Side-chain swaps in a nanobody against an alphaproteobacterial metal-binding protein

The target was a metal-binding protein from Alphaproteobacteria, or possibly one domain of it: MTTKPRLNICTTCTASNADAPSNPRHGQTLFDRMQELCATRDLPFDLKPVECLTNCKSGCSVALNGSGKWGYVYGNVDPESMIDDLCELASKYAESEKGIVAWRERPDALRRNVIARIPPLD

The starting nanobody was: QVQLQESGGGLVQPGGSLRLSCAASGRSFRYADMSWFRQAPGKEREFVATAYAFGGKTFYADSVQGRFTVSRDNAKNTVYLQMNSLKPEDTAVYYCAINTSFTDRYKYDYWGQGTQVTVSS

This is the structural model for those sequences.
């Protein structure tokens, strides 16, 4: 049984480089743009909106998880400039059996944005 | 340093076949779309074919549909163009091009220097 890994996007986050919250929230904008791409591309991951990843100071926040894979929380994701980088990262994550994307293989824009990692459930 | 190197061009008689290769180096292009373009003397560059990064999908210009086959080998970081039933109007310099953008399907970031294909009339 093969299940696509999931990219969870905090829809209530404010981007860390913004002066104030926006309407829609920066995280919702990030999710909407990613959803549009997933609807028009055959990408190897699924999306899920989540309301909070408890990382408000480092928004926007996203989390990657999948069966048998390490989980990763990324912060400081800019919905205006990092969409391509996020897609590449999530695709690399999907192809990694254990979910590990080596530091040198991460897109430059996201290379230093890992907040935390979580061992696989099993 | 990213480099794209085309090969396999040459002189061929009408009805003949050629197989072009484009080997990329400097980074992996596993997640990028790989395309072929061509430019005949005195004409604008035109799209030929694309091998998309995901889903095993391809797309062809009407003028080559059914005669050309694009494929890719991600382990070799290489895109191929098998050209069958060649016609004099296929005479052109053939370029490989790579688009790394998910958001802009027409942003070709990297181009090769081209390989000449000549189909004698």
């Amino acid at each position: 049984m093969t299940t696509k890994p999931r990219l969870n996007i905090c829809t209530t986050c404010t981007a860390s480089n913004a002066d104030a919250p926006s309407n829609p929230r920066h995280g919702q904008t990030l999710f909407d743009r990613m959803q549009e791409l997933c609807a028009t591309r055959d990408l190897p991951f699924d999306l899920k909106p989540v309301e909070c990843l408890t990382n408000c100071k480092s928004g926007c926040s996203v989390a990657l998880n999948g069966s048998g894979k390490w989980g990763y929380v990324y912060g400081n994701v800019d919905p205006e400039s990092m969409i391509d980088d996020l897609c590449e990262l999530a695709s690399k994550y999907a192809e990694s059996e254990k979910g590990i994307v080596a530091w040198r293989e991460r897109p430059d824009a996201l290379r230093r944005n890992v907040i935390a990692r979580i061992p696989p459930l099993d | 340093q990213v480099q794209l190197q085309e090969s396999g061009g040459g002189l061929v008689q009408p009805g003949g076949s050629l197989r072009l290769s484009c080997a990329a180096s400097g980074r992996s292009f596993r997640y990028a779309d790989m395309s072929w373009f061509r430019q005949a003397p005195g004409k604008e560059r035109e799209f030929v074919a694309t091998a998309y990064a995901f889903g095993g999908k391809t797309f062809y210009a009407d003028s080559v549909q059914g005669r050309f086959t694009v494929s890719r080998d991600n382990a070799k970081n290489t895109v191929y163009l098998q050209m069958n039933s060649l016609k004099p109007e296929d005479t052109a310099v053939y370029y490989c091009a790579i688009n790394t953008s998910f958001t802009d399907r027409y942003k070709y970031d990297y181009w090769g220097q081209g390989t000449q294909v000549t189909v004698s009339s």

Numbering runs sequentially along each chain, not by an antibody scheme. The site combined nonpolar target residues, including Leu37, Leu43, Pro44, Ile83 and Cys87, with charged ones such as Arg41, Asp42, Asp84, Glu88, Lys92 and Glu95. Of the nanobody's binding loops, CDR1 met the target helix around Lys92, CDR2 met the target loop around Pro44, and CDR3 reached target Arg41 and Asp84.

All structures and changes in binding were computed, not measured. Each mutant was made from, and compared with, the best nanobody so far, called the incumbent.

The first mutant combined Arg30 to Leu, Asp33 to Asn, Phe54 to Tyr and Arg105 to Met, and scored far below the start. No reliable pose emerged. Losing the salt bridges from Arg30 to target Glu95 and from Asp33 to target Arg41 may have contributed.

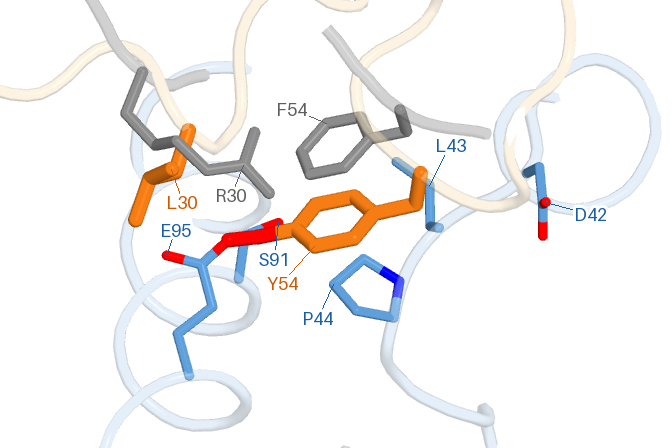
Phe54 to Tyr and Arg30 to Leu, with old side chains gray, new ones orange, and target Asp42, Leu43, Pro44, Ser91 and Glu95 blue. Each close-up shows one of several predicted models, with close polar atoms joined by dashes; the discussion ignores those that don't recur across predictions.

Tyr31 to Val with Lys107 to Arg was predicted to improve binding, and both swaps were kept. In CDR1, Tyr31 had rested against target Ser91, Lys92 and Glu95, hydrogen bonding to the last. Valine gave up Glu95 but kept the other two and touched target Glu88, suggesting that a compact side chain suited this helix face. Position 107 in CDR3 made no lasting target contact before or after.

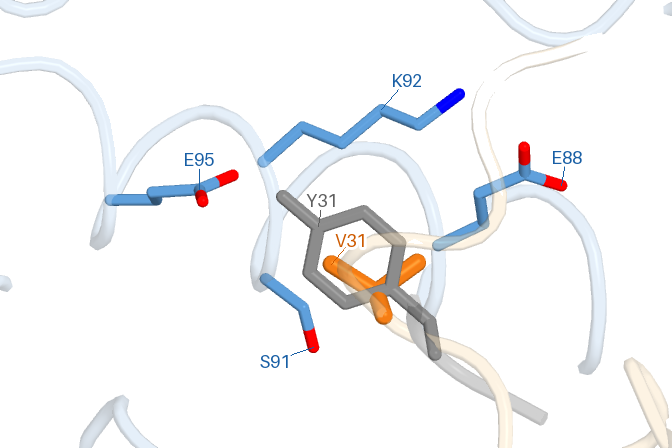
Tyr31 to Val beside target Glu88, Ser91, Lys92 and Glu95.

Arg27 to Asn, Phe54 to Leu, Gly55 to His and Phe102 to Pro together came out far behind in the prediction, with no dependable placement. In CDR3, Phe102 had lain against target Leu43, Cys87 and Glu88 while its backbone hydrogen bonded to target Arg41 and Asp84. Proline lacks both the aromatic ring and a backbone NH, so it plausibly disturbed both roles. The charge that paired Arg27 with target Glu88 was also removed.

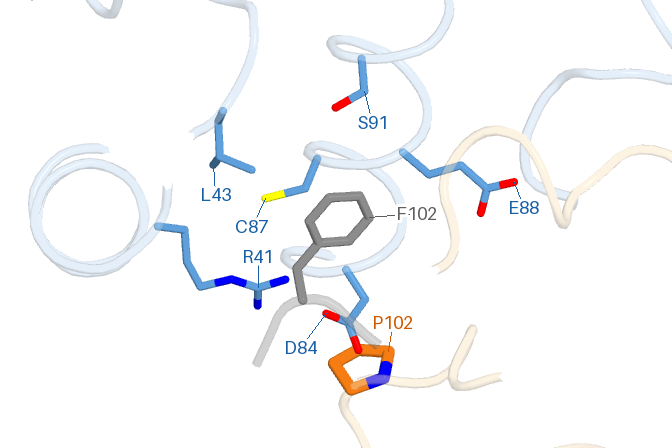
Phe102 to Pro, overlaid on the earlier pose, near target Arg41, Leu43, Asp84 and Cys87.

A mutant carrying Ser28 to Asp, Arg30 to Tyr, Tyr52 to Gly and Gly55 to Lys scored above the incumbent and replaced it. Ser28 had only grazed target Glu105, whereas Asp28 formed a salt bridge with target Lys92, despite lying near the like charges of target Glu88 and Glu105. Tyr30 traded the arginine's salt bridge for packing against target Lys92 and Glu95 and a hydrogen bond to Glu105.

In CDR2, Lys55 turned a glancing contact with target Asp42 into a salt bridge, while position 52 had no steady partner on the target. Elsewhere, Arg105 gained a hydrogen bond to the backbone of target Thr40, and Arg27 came near the like charge of target Lys92. The new charge pairs probably helped, but no swap could be credited alone.

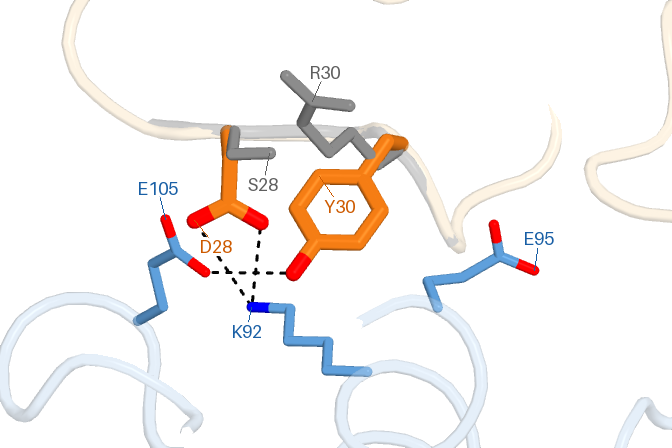
Arg30 to Tyr and Ser28 to Asp beside target Lys92, Glu95 and Glu105.

Thr103 to Ile with Arg105 to Glu was expected to reduce affinity sharply, and its pose was uncertain. Thr103 in CDR3 had touched target Leu37 and Ile83 and hydrogen bonded to target Asp84 through both backbone and side chain. Isoleucine lacks the hydroxyl for that second bond. Glutamate at 105 might have relieved repulsion from target Arg41, but no benefit showed in this pairing.

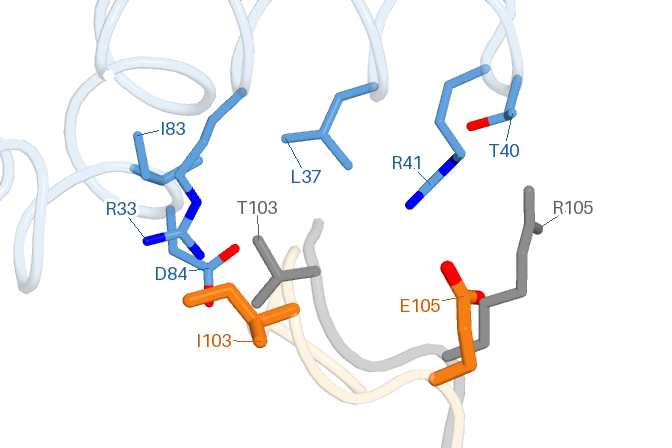
Thr103 to Ile and Arg105 to Glu, overlaid on the earlier pose, near target Thr40, Arg41, Ile83 and Asp84.

Ala53 to Pro in CDR2 with Tyr106 to Asn in CDR3 came out ahead in the prediction and became the incumbent. Neither position held a consistent target contact before or after, so the contacts did not explain the gain.

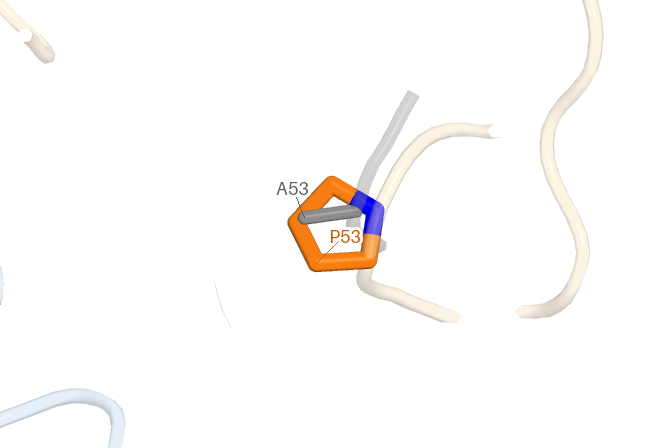
Ala53 to Pro, with no target residue close enough to draw.

Tyr30 to Arg, Phe54 to Arg, Lys57 to Asn and Phe102 to Val scored far below the new incumbent. The mutant could not be placed reliably. It lacked the charge that had linked Lys57 to target Asp42, and each loop had lost an aromatic ring, including that of Phe54 against target Pro44 and Ser91. Any of these losses could have mattered.

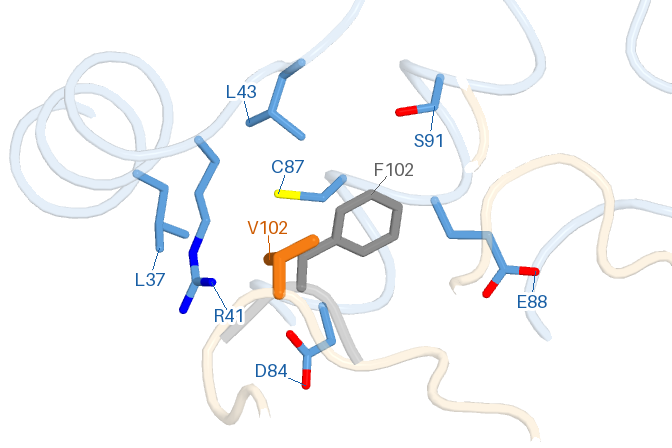
Phe102 to Val among target Leu37, Leu43, Cys87 and Glu88.

Four CDR3 swaps, Ser101 to Lys, Phe102 to Leu, Thr103 to Val and Arg105 to Tyr, were predicted to impair binding severely. No convincing pose was found. Ser101 and Thr103 had both hydrogen bonded to target Asp84, and removing their hydroxyls probably left that carboxylate poorly matched.

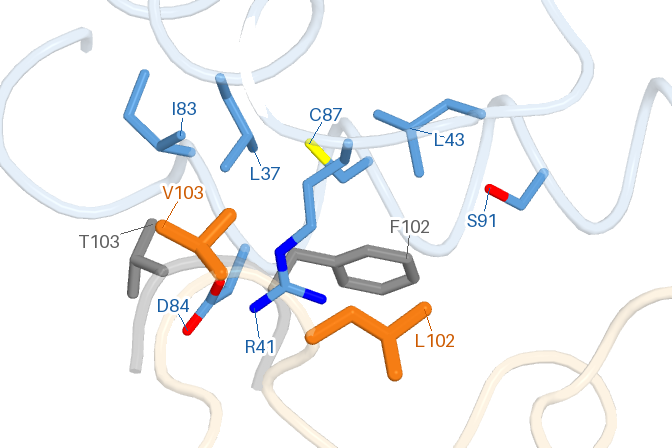
Phe102 to Leu and Thr103 to Val, overlaid on the earlier pose, near target Leu37, Ile83, Asp84 and Cys87.

Arg27 to Phe, Asp28 to Asn, Tyr30 to Leu and Phe102 to Leu fell far behind in the prediction, leaving the pose unresolved. CDR1 lost the groups that had made salt bridges to target Glu88 and Lys92 and a hydrogen bond to target Glu105. Leucine at 102 may also have filled the space by target Leu37 and Leu43 less well.

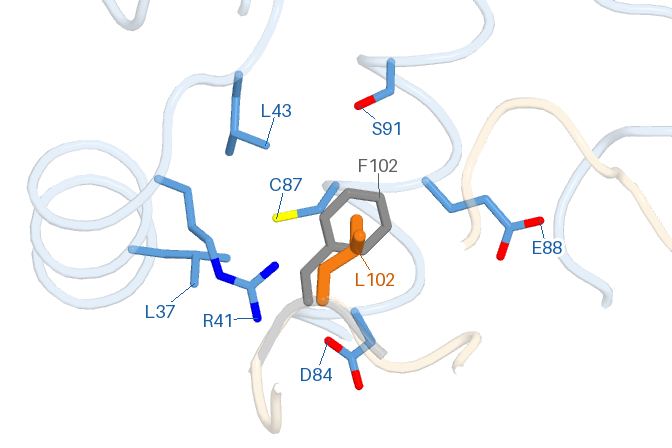
Phe102 to Leu, overlaid on the earlier pose, near target Leu37, Leu43, Cys87 and Glu88.

Phe54 to Arg with Ser101 to Phe scored below the incumbent. Position 54 left target Pro44 and Ser91 for a salt bridge with target Asp42, but Lys55 lost its own bridge to that residue, so one charge pair apparently just displaced another. Phe101 leaned on target Asp84 without the serine's hydrogen bond, probably a poor trade beside a carboxylate.

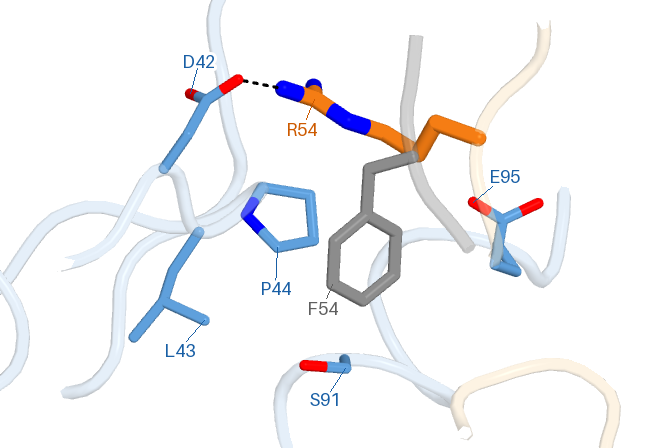
Phe54 to Arg beside target Asp42, Leu43, Pro44, Ser91 and Glu95.

Asp28 to Pro with Arg105 to His was expected to reduce affinity greatly. Pro28 made no stable target contact, giving up the salt bridge to target Lys92, and Tyr30 stopped packing against target Glu105. His105 still touched target Arg41 but lost the bond to the backbone of target Thr40. These losses seemed to outweigh any relief from like charges.

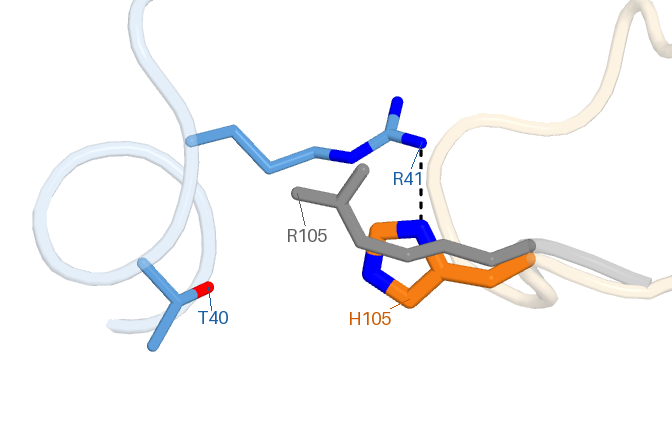
Arg105 to His beside target Thr40 and Arg41.

Phe54 to Ile with Thr103 to Met scored far below the incumbent. Ile54 stayed on target Pro44 and exchanged target Ser91 for Glu95. Met103 added contact with target Leu37 and kept the backbone bond to target Asp84, but lost the side-chain one. Val31 also gained contact with target Glu88. Extra packing apparently could not replace the hydroxyl, the ring, or both.

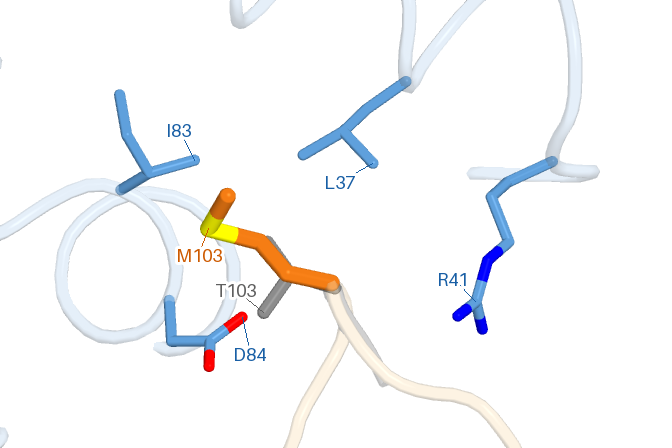
Thr103 to Met beside target Leu37, Arg41, Ile83 and Asp84.

Asp28 to Glu with Thr103 to Phe was predicted to impair binding heavily and gave no trustworthy pose. Glutamate preserved the charge that had faced target Lys92, making the bulky ring in place of a hydroxyl at target Asp84 the likelier cause.

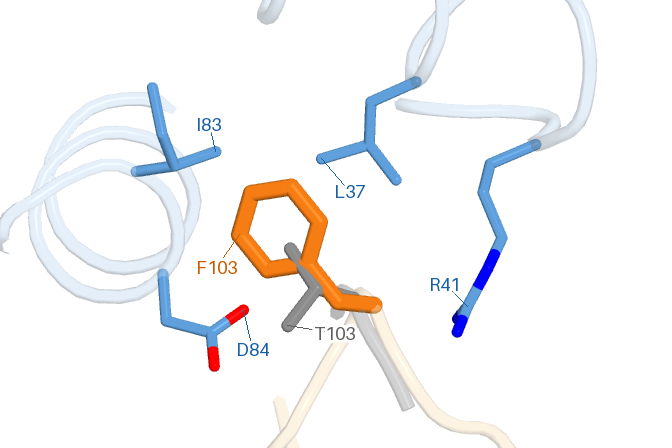
Thr103 to Phe, overlaid on the earlier pose, near target Leu37, Arg41, Ile83 and Asp84.

With Phe54 to Ser and Phe102 to Lys, the nanobody came out far behind in the prediction. Its placement was unclear, but serine offered little surface for target Pro44, and a charged lysine probably sat poorly among target Leu37, Leu43 and Cys87.

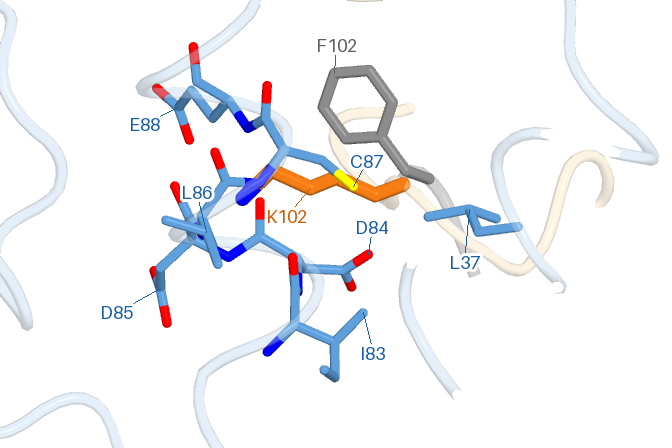
Phe102 to Lys, overlaid on the earlier pose, near target Leu37, Asp84, Cys87 and Glu88.

Phe102 to Asn with Asp104 to Lys scored far below the incumbent, again without a settled pose. Small, polar asparagine was unlikely to reproduce the ring's packing. Asp104 had only brushed target Arg41, though reversing its charge may have added repulsion.

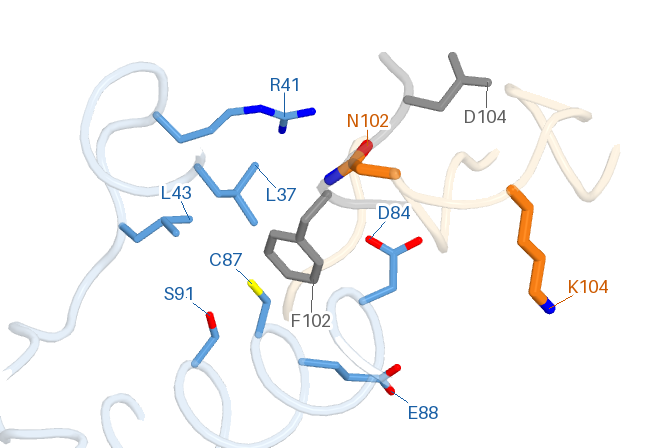
Phe102 to Asn and Asp104 to Lys, overlaid on the earlier pose, near target Arg41, Leu43, Asp84 and Cys87.

Ser101 to Gly with Phe102 to Tyr was expected to reduce affinity steeply, and no firm pose resulted. Glycine removed a hydroxyl that had bonded to target Asp84, while tyrosine added one that the mostly nonpolar surroundings of position 102 may not have accommodated.

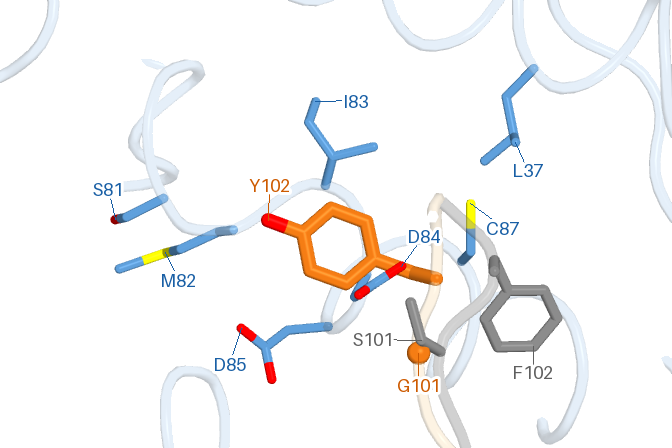
Phe102 to Tyr and Ser101 to Gly, overlaid on the earlier pose, near target Leu37, Ile83, Asp84 and Cys87.

Arg27 to Asn, Tyr30 to Leu, Phe102 to Trp and Arg107 to Ser scored far below the incumbent and could not be positioned with confidence. Tryptophan may have been too large, but the side chains bonding to target Glu88 and Glu105 were removed too. Arg107 had made only marginal contact with target Asp84.

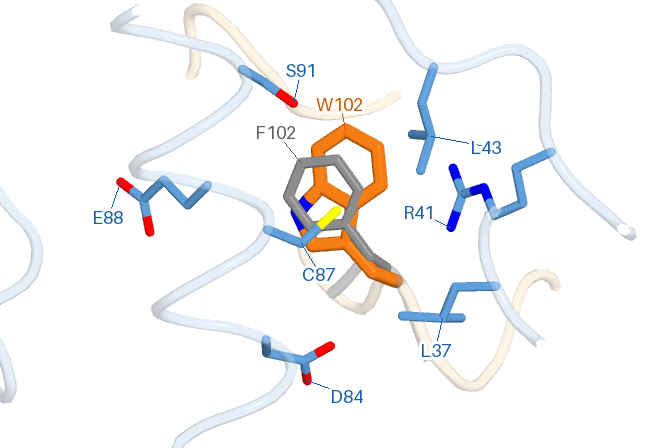
Phe102 to Trp among target Leu37, Leu43, Cys87 and Glu88.

The best design overall was the sixth mutant, which scored far above the start and had a confidently predicted interface. It carried Ser28 to Asp, Arg30 to Tyr, Tyr31 to Val, Tyr52 to Gly, Ala53 to Pro, Gly55 to Lys, Tyr106 to Asn and Lys107 to Arg.

Its sequence was: QVQLQESGGGLVQPGGSLRLSCAASGRDFYVADMSWFRQAPGKEREFVATAGPFKGKTFYADSVQGRFTVSRDNAKNTVYLQMNSLKPEDTAVYYCAINTSFTDRNRYDYWGQGTQVTVSS

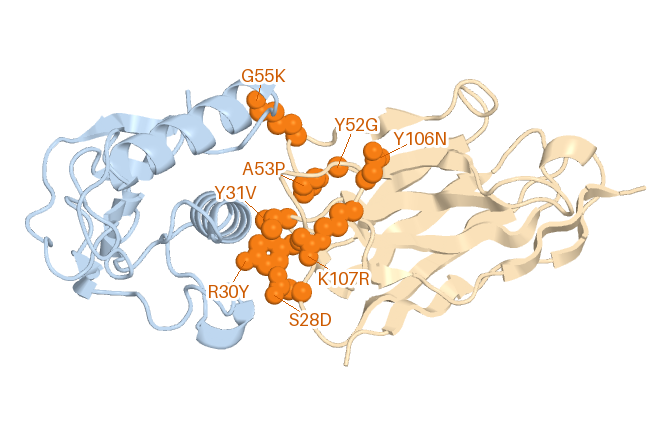
The final complex, with the target pale blue, the nanobody pale orange and side chains differing from the start as orange spheres.

Because no swap was tested alone, the preferences at each position remained inferences. In CDR3, the predictions favored small hydroxyl side chains at 101 and 103 for target Asp84, phenylalanine at 102 against target Leu37, Leu43 and Cys87, and arginine at 105 for the backbone of target Thr40. In CDR2, they favored Phe54 on target Pro44 and Ser91, with lysines at 55 and 57 for target Asp42. In CDR1, they favored Arg27 and Asp28 opposite target Glu88 and Lys92, Tyr30 reaching target Glu105, and a compact Val31. They disfavored mutants that replaced either interface phenylalanine, even with another aromatic residue, that traded the CDR3 hydroxyls for nonpolar bulk, or that gave up a salt bridge or hydrogen bond while removing a like charge.